Engineer: The target is the PTS IIA-like nitrogen-regulatory protein PtsN from Pacificimonas.

Target sequence: MGGTREMRGVSPEALLCEGCVLARLQVADSRGLMARLAEPLSRSSGFAAPLIAERLIERERVGTTALGGGTAIPHARLPGLRARTTVFATLARPLDMAALDGEPVDAVFGLISPEDAGADHLKALAAISRFFRDKDLLRRLRGADSNDALLALLCHAGWSEAA

Starting minibinder: DDDDDDDEEERIEFIILTLALIDLLIARIRRGGGRPRRGVRRAFRAVYRLYRAYLRASTAEERRRIKRRLEDLYRALA

Here is the predicted structure of the unmutated complex.
């Protein structure tokens, strides 16, 4: 089982920058979720938010990105993107994303990746799944009421370098 | 409990592999001009069939067998 040291040394893009966190997001459905995630992803990547949102929506329609336990990894590939870009969000109300365990989702780790990521794409998904296996951290993130509180928790846990 | 954690870990690994396979198949559709070829359609159906079989599996041994089949499919397509 991978430990904290492995996570810190594997993927700088798995670390979240300031402004890439959204606490207590209010969304009515999956489409609304993708539109909200696209905002910080657009700022970080330089790609238009409507394009990002559409790619996230298209990917989700092919098959759920929910992992269970109230978590999901909405993601998409973007032609021309040079570095993977991430966002972390908690939801004010859990959203039905057709998870295998039937649990609605309230914590999401959004990801956009270069089109030709290959094996690195699987590694990124695996790293995010390891992030979600830290149940104590996840509980604290769910309890955070502001973006600043969320970011502080992620920084303390070594998942974000920005304070 | 420990058994519950092992089952959850196994399920998450299965789901991650399913996501990676779907992403690989989508990439193949895009490289082929946007229309899935017969082999790609067959692979999608296989992924979904294994996914549903995993949901309905009644034993850990059965779930591990289904996961191994998905791993084999990934290796064949990657």
């Amino acid at each position: 089982m991978g430990g904290t040291r492995e996570m810190r040394g594997v993927s700088p893009e798995a670390l979240l920058c300031e402004g890439c966190v959204l606490a207590r997001l209010q969304v009515a459905d999956s489409r609304g979720l993708m539109a909200r995630l696209a905002e910080p992803l657009s700022r970080s990547s330089g790609f238009a938010a409507p394009l990002i949102a559409e790619r996230l929506i298209e990917r989700e329609r092919v098959g759920t990105t929910a992992l269970g336990g109230g978590t999901a990894i909405p993601h998409a590939r973007l032609p021309g993107l040079r570095a993977r870009t991430t966002v972390f969000a908690t939801l004010a109300r859990p959203l039905d994303m057709a998870a295998l365990d039937g649990e609605p989702v309230d914590a999401v780790f959004g990801l956009i990746s270069p089109e030709d990521a290959g094996a690195d794409h699987l590694k990124a998904l695996a790293a995010i799944s390891r992030f979600f296996r830290d149940k104590d951290l996840l509980r604290r993130l769910r309890g955070a009421d502001s973006n600043d509180a969320l970011l502080a928790l992620l920084c303390h846990a070594g998942w974000s370098e920005a304070a | 409990d420990d058994d519950d954690d092992d089952d959850e870990e196994e399920r998450i690994e299965f789901i991650i592999l399913t996501l990676a396979l779907i992403d690989l198949l989508i990439a193949r559709i895009r490289r082929g001009g946007g229309r899935p070829r017969r082999g790609v359609r067959r692979a999608f159906r296989a992924v979904y069939r294994l996914y549903r079989a995993y949901l309905r599996a009644s034993t850990a041994e059965e779930r591990r067998r289904i996961k191994r089949r998905l791993e084999d499919l990934y290796r064949a397509l990657a």

Analyst: All structures and binding effects here are computed, and would need experiments to confirm them.

Engineer: The first step makes E8→T and L19→H in the binder's first helix. What happens?

Analyst: Predicted binding is greatly reduced. T8 loses the salt bridge to the target's K135. H19 keeps leucine's packing against the target's T65 and H75 and adds a hydrogen bond to R59, but binder D23 and I26 lose packing nearby. Either mutation could be responsible.

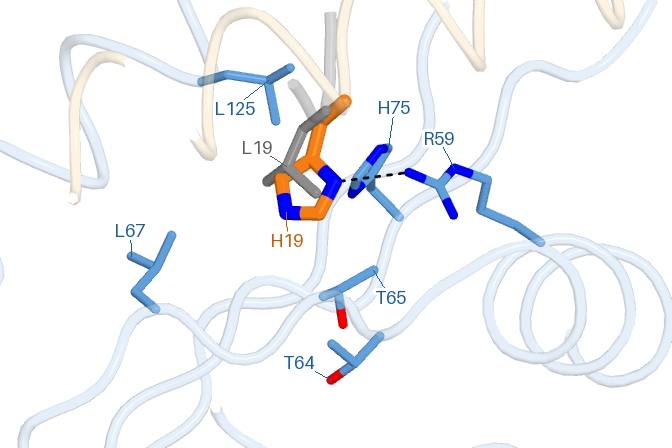
L19→H near target R59, T65 and H75, with the old side chain gray, the new one orange and target residues blue. Throughout, dashed lines are the polar contacts of just the one model drawn; the text follows the consensus of the predictions, so the two can differ.

Engineer: Back on the starting design, what about E9→L, I15→A and F44→L?

Analyst: Predicted binding falls sharply, and the binder can no longer be placed reliably. I15 had rested on the target's L67 and L100, and F44 on V62, while E9 only grazed R133. Shrinking hydrophobic side chains may remove needed support, but there are no trustworthy new contacts to check.

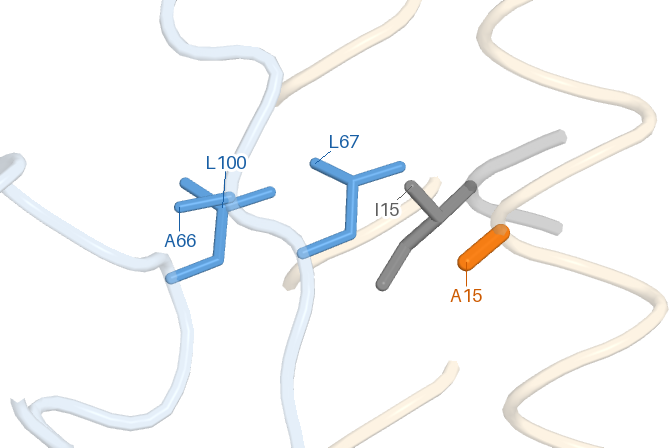
I15→A beside target A66, L67 and L100.

Engineer: And Y48→V with Y51→I, in the second helix?

Analyst: Predicted binding is essentially unchanged. Y48 had hydrogen-bonded to the backbone of the target's V62, and Y51 lay against L100. Neither replacement keeps a steady contact, which suggests these tyrosine interactions are dispensable. The starting design stays.

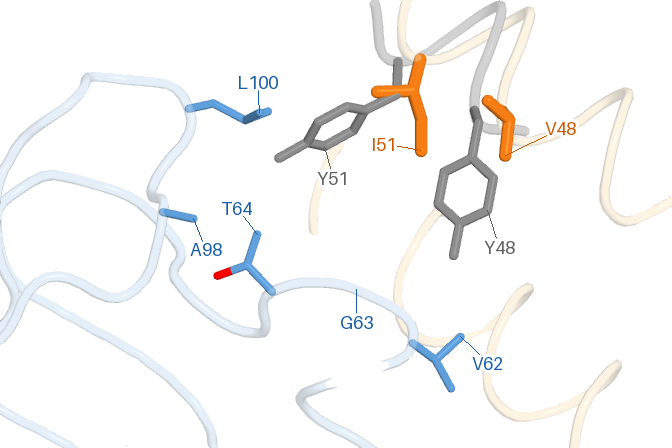
Y51→I and Y48→V near target V62 and L100.

Engineer: What do I15→F and A20→L do?

Analyst: They greatly reduce predicted binding. F15 still meets the target's L67 but loses L100, while L20 packs against L122, which alanine only brushed. Binder E8, D23 and Y74 all lose contacts. The extra bulk may keep the first helix from settling closely.

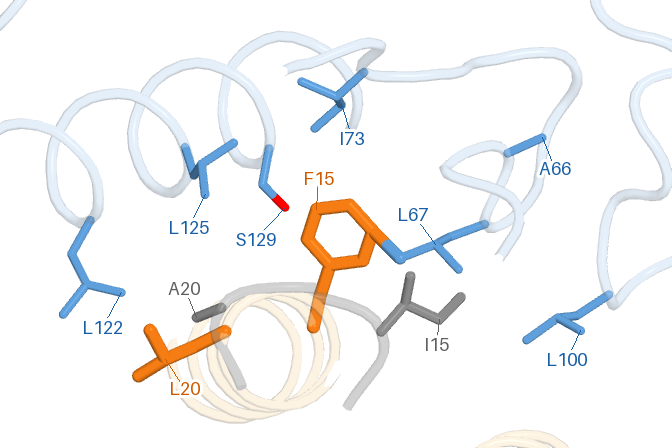
I15→F and A20→L near target L67, L100 and L122.

Engineer: Next comes L19→N with L55→I.

Analyst: Predicted binding is improved, making this the best design so far. N19 gives up packing on the target's T65, stays against H75 and hydrogen-bonds to R59. I55, in the second helix, meets L100 as leucine did. A compact amide plausibly suits this polar spot. H19 also bonded to R59, so that bond alone is no guarantee, and the gain belongs to the pair.

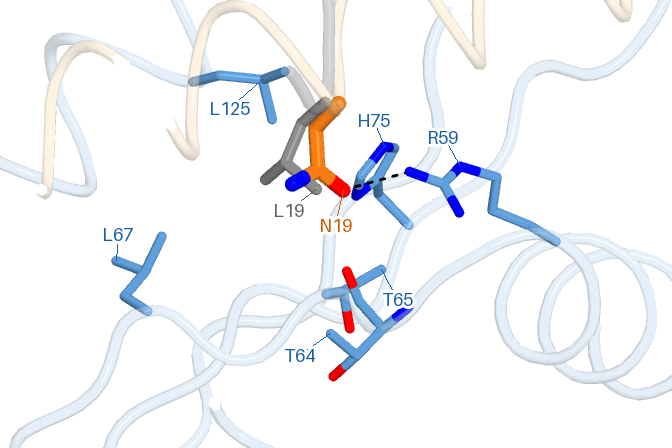
L19→N among target R59, T65 and H75.

Engineer: Building on that, how do I16→V and F44→L fare?

Analyst: Predicted binding drops steeply. I16 had nestled against the target's L67, L125 and S129, whereas V16 meets L122 and A126. L44 still touches V62. Contacts shift elsewhere too, with binder E8 losing the target's K135 and binder E9 pairing with R130. The shorter side chain at 16 may let the helix slip.

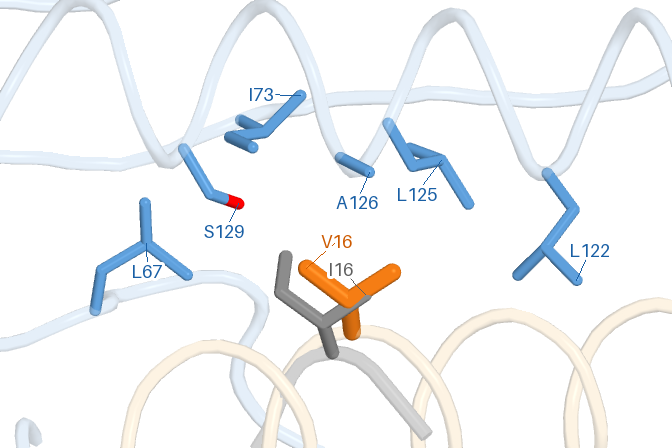
I16→V near target L67, L122, L125, A126 and S129.

Engineer: What about I26→L, A27→I and Y48→H?

Analyst: This step reduces predicted binding. L26 adds the target's R59 to its V62 contact, and I27 packs against R77 and E115, which alanine hardly reached. However, H48 loses the backbone hydrogen bond to V62, and binder I16, A20 and D23 each lose packing. Gains toward the helix's end may come at the expense of its middle.

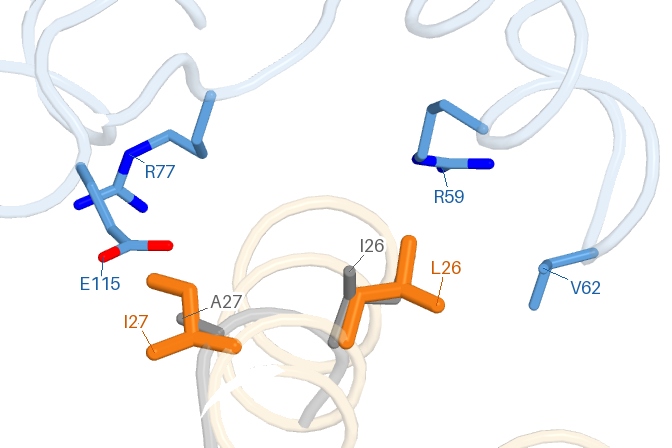
I26→L and A27→I beside target R59, V62, R77 and E115.

Engineer: Suppose we make E8→D, D23→E and Y51→L.

Analyst: Predicted binding is much reduced. D23 had formed a salt bridge with the target's R59 and hydrogen bonds with H75 and H121. The longer E23 trades all that for a salt bridge to R77. D8 switches from the target's K135 to R133, and L51 stays on L100. The charges are preserved, so aspartate's precise reach at 23 probably matters, though it isn't tested alone.

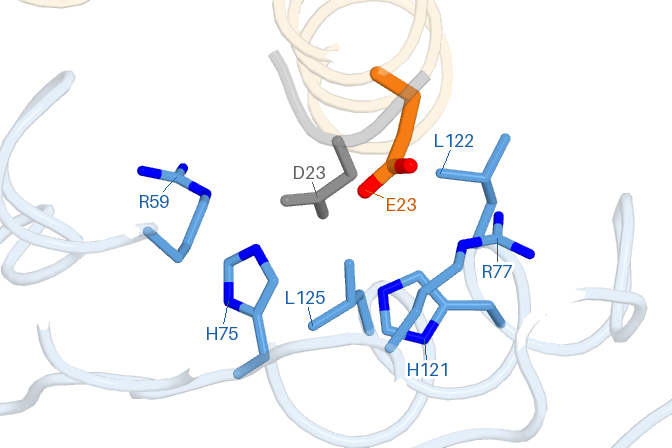
D23→E among target R59, H75, R77 and H121.

Engineer: Then I12→T, I16→V and Y74→A?

Analyst: The result is a large reduction in predicted binding. T12, like isoleucine, only skims the target. V16 keeps the target's L125 but loses L67 and S129. In the third helix, A74 no longer holds the target's L122, and binder A20 loses it too. Thinner coverage of these leucines is a likely cause.

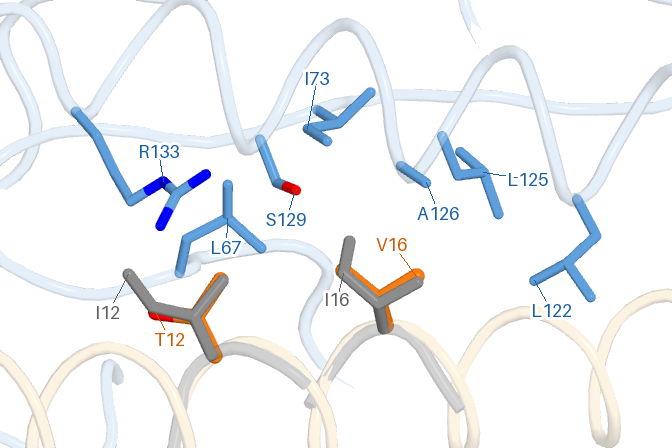
I16→V and I12→T near target L67, L125 and S129.

Engineer: How about I22→V, R30→Q and Y48→Q?

Analyst: Predicted binding is reduced. V22 still packs on the target's R59 and V62. R30 had lain against the like-charged R55 while pairing with the target's E58, and neutral Q30 gives up both. Q48 loses the backbone bond to V62, but so did V48 without a penalty. These contacts don't single out a cause.

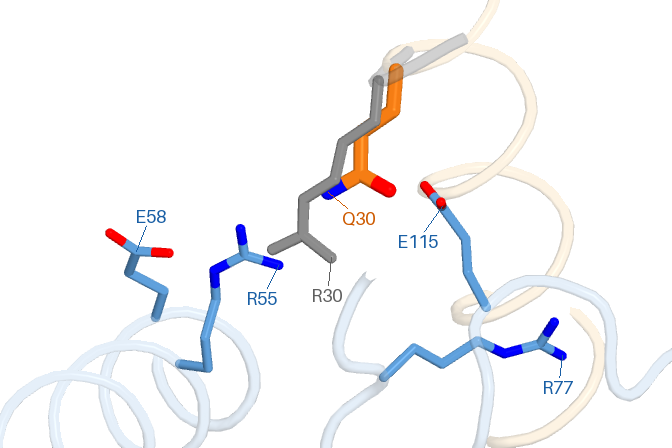
R30→Q near target R55, E58 and E115.

Engineer: And R30→P with Y51→R?

Analyst: That leaves predicted binding about unchanged, so the best design so far stays. P30 has no lasting target contact, and R51 lies against the target's L100 as tyrosine did. Losing the salt bridge to E58 may be offset by relieving repulsion from R55. Arginine at 30 seems inessential, so its loss is a weak explanation for the previous step.

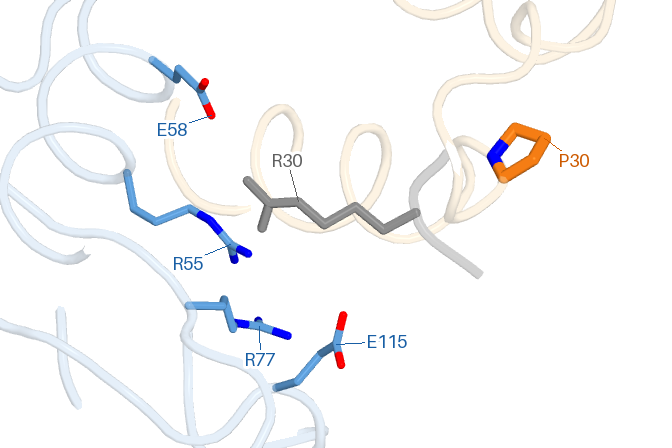
R30→P near target R55 and E58.

Engineer: What follows from I12→T with S58→T?

Analyst: Predicted binding is effectively unchanged, and neither mutation is kept. I12 lightly touched the target's L67, S129 and R133, and T12 only brushes S129. Binder position 58 sits in a loop, with no steady contact either way. This suggests the earlier drop with I12→T came mainly from I16→V, Y74→A or both.

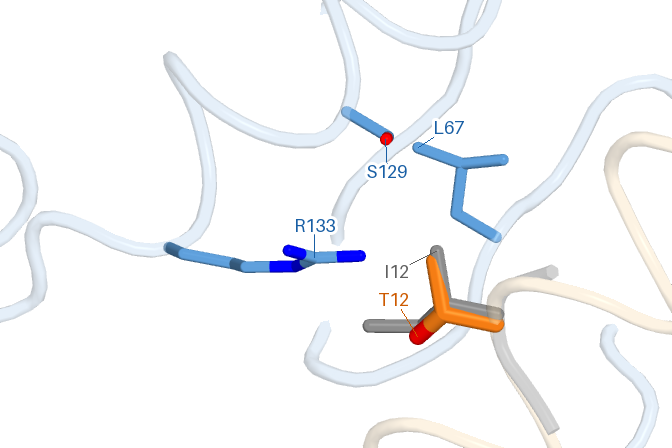
I12→T near target L67, S129 and R133.

Engineer: Now take I16→E and A27→D.

Analyst: Predicted binding is severely reduced. E16 hydrogen-bonds to the target's S129 and pairs with R133, while D27 pairs with R77. But position 16 loses the target's L67 and L125, and binder R11, A20 and D23 lose packing. New salt bridges apparently can't replace that hydrophobic fit, consistent with the losses in both steps containing V16.

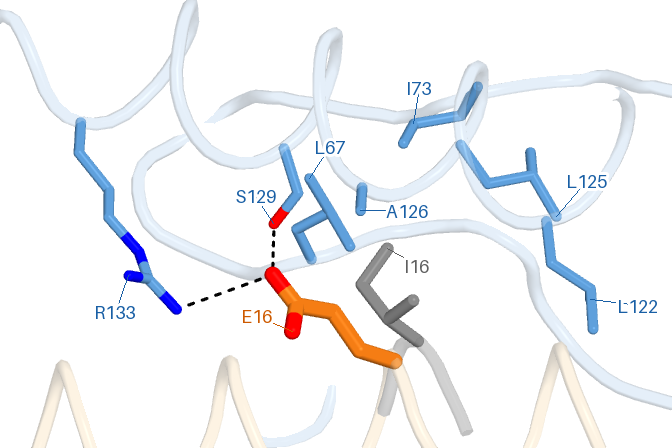
I16→E among target L67, L125, S129 and R133.

Engineer: What about R11→Y and R30→M?

Analyst: They cut predicted binding heavily, leaving no dependable model of the complex. R11 had packed against the target's L100, beside the acidic D101, where a flexible positive side chain may fit better than an aromatic ring. Since position 30 tolerated proline, R11→Y is the likelier cause, but that is inference.

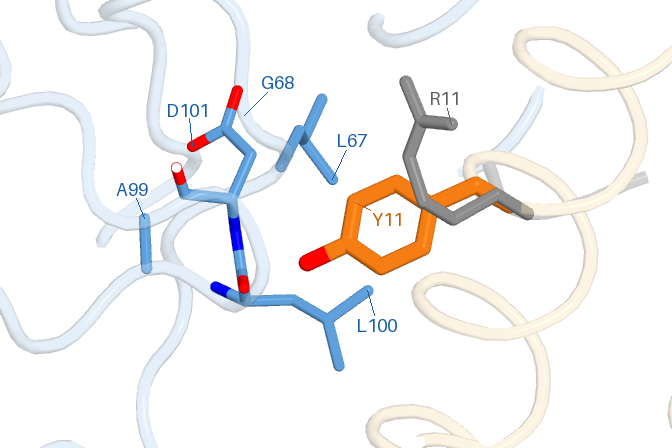
R11→Y laid onto the earlier design's pose, near target L67, L100 and D101.

Engineer: And I12→Y, I22→F and I26→A together?

Analyst: Here predicted binding is strongly reduced. Y12 packs more fully on the target's L67 and R133. F22 keeps V62 but swaps R59 for G63, and A26 retains only a faint touch on R59 and V62. Binder A20 loses the target's L122, and D23 its packing on H121. The larger rings and weaker support at 26 may unseat the helix.

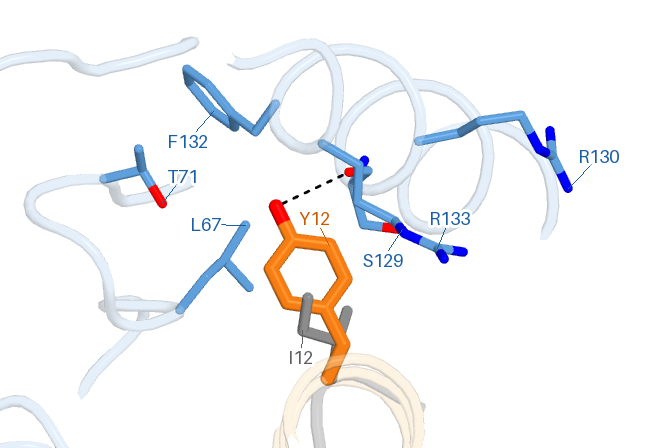
I12→Y near target L67, S129 and R133.

Engineer: What happens with I15→V, A27→I and I55→K?

Analyst: Predicted binding improves, and these mutations are kept. I15 was packing on the target's L67 alone in the best design so far, whereas V15 reaches L100 too. I27 packs against the target's R77 and E115, and K55 stays on L100, presumably through its hydrocarbon stem. Valine may simply be a good size here. I27 also appeared in a step that lost ground, so no single mutation can take the credit.

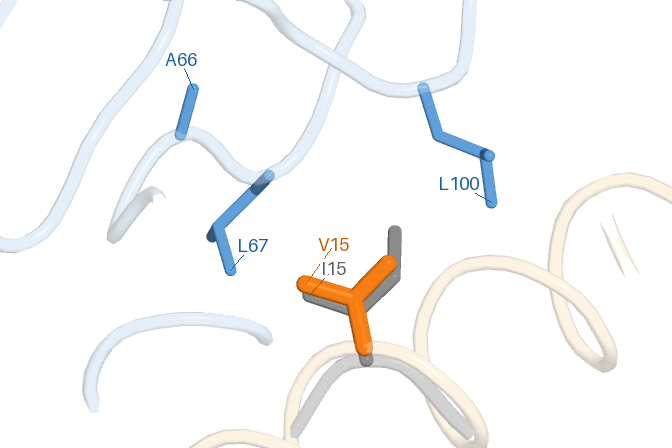
I15→V beside target A66, L67 and L100.

Engineer: Which design comes out best overall?

Analyst: That last one, with predicted binding greatly improved over the start. Its net changes are I15→V, L19→N, A27→I and L55→K.

Final sequence: DDDDDDDEEERIEFVILTNALIDLLIIRIRRGGGRPRRGVRRAFRAVYRLYRAYKRASTAEERRRIKRRLEDLYRALA

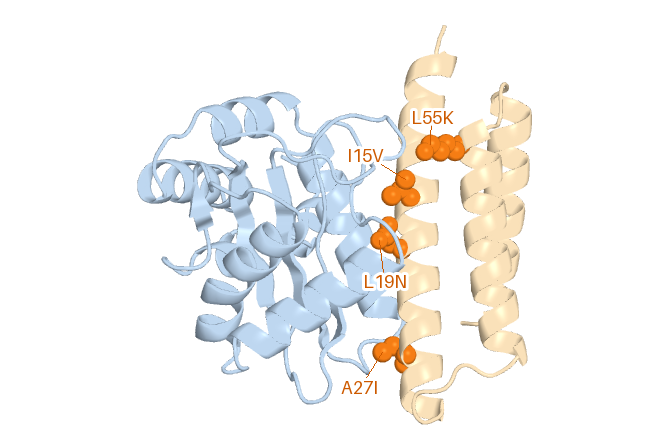
The final complex, with the target pale blue, the binder pale orange and side chains that differ from the start as orange spheres.

Engineer: So what does this target want from a binder?

Analyst: The predictions favor a closely seated first helix, though the mutations came in groups and individual preferences are inferred. On the hydrophobic side, they favor valine at binder position 15 against the target's L67 and L100, and isoleucine at 16 against L67, L125 and S129. A small A20 and the third helix's Y74 cover the target's L122.

On the polar side, they favor short hydrogen-bonding side chains. Binder N19 bonds to the target's R59 and the backbone of T64, and binder D23 links R59, H75 and H121. Around them, binder I22, I26 and F44 cover the target's V62, I27 rests on R77 and E115, and R11 packs on L100 while pairing with D101. Binder positions 12, 30, 48 and 51 tolerate some substitutions, and 55 accepts a lysine.

The predictions argue against shortening or charging position 16, lengthening 23, and putting aromatic rings at 11, 12, 15 or 22. Extra salt bridges are unlikely to help if the middle of the helix loses its packing.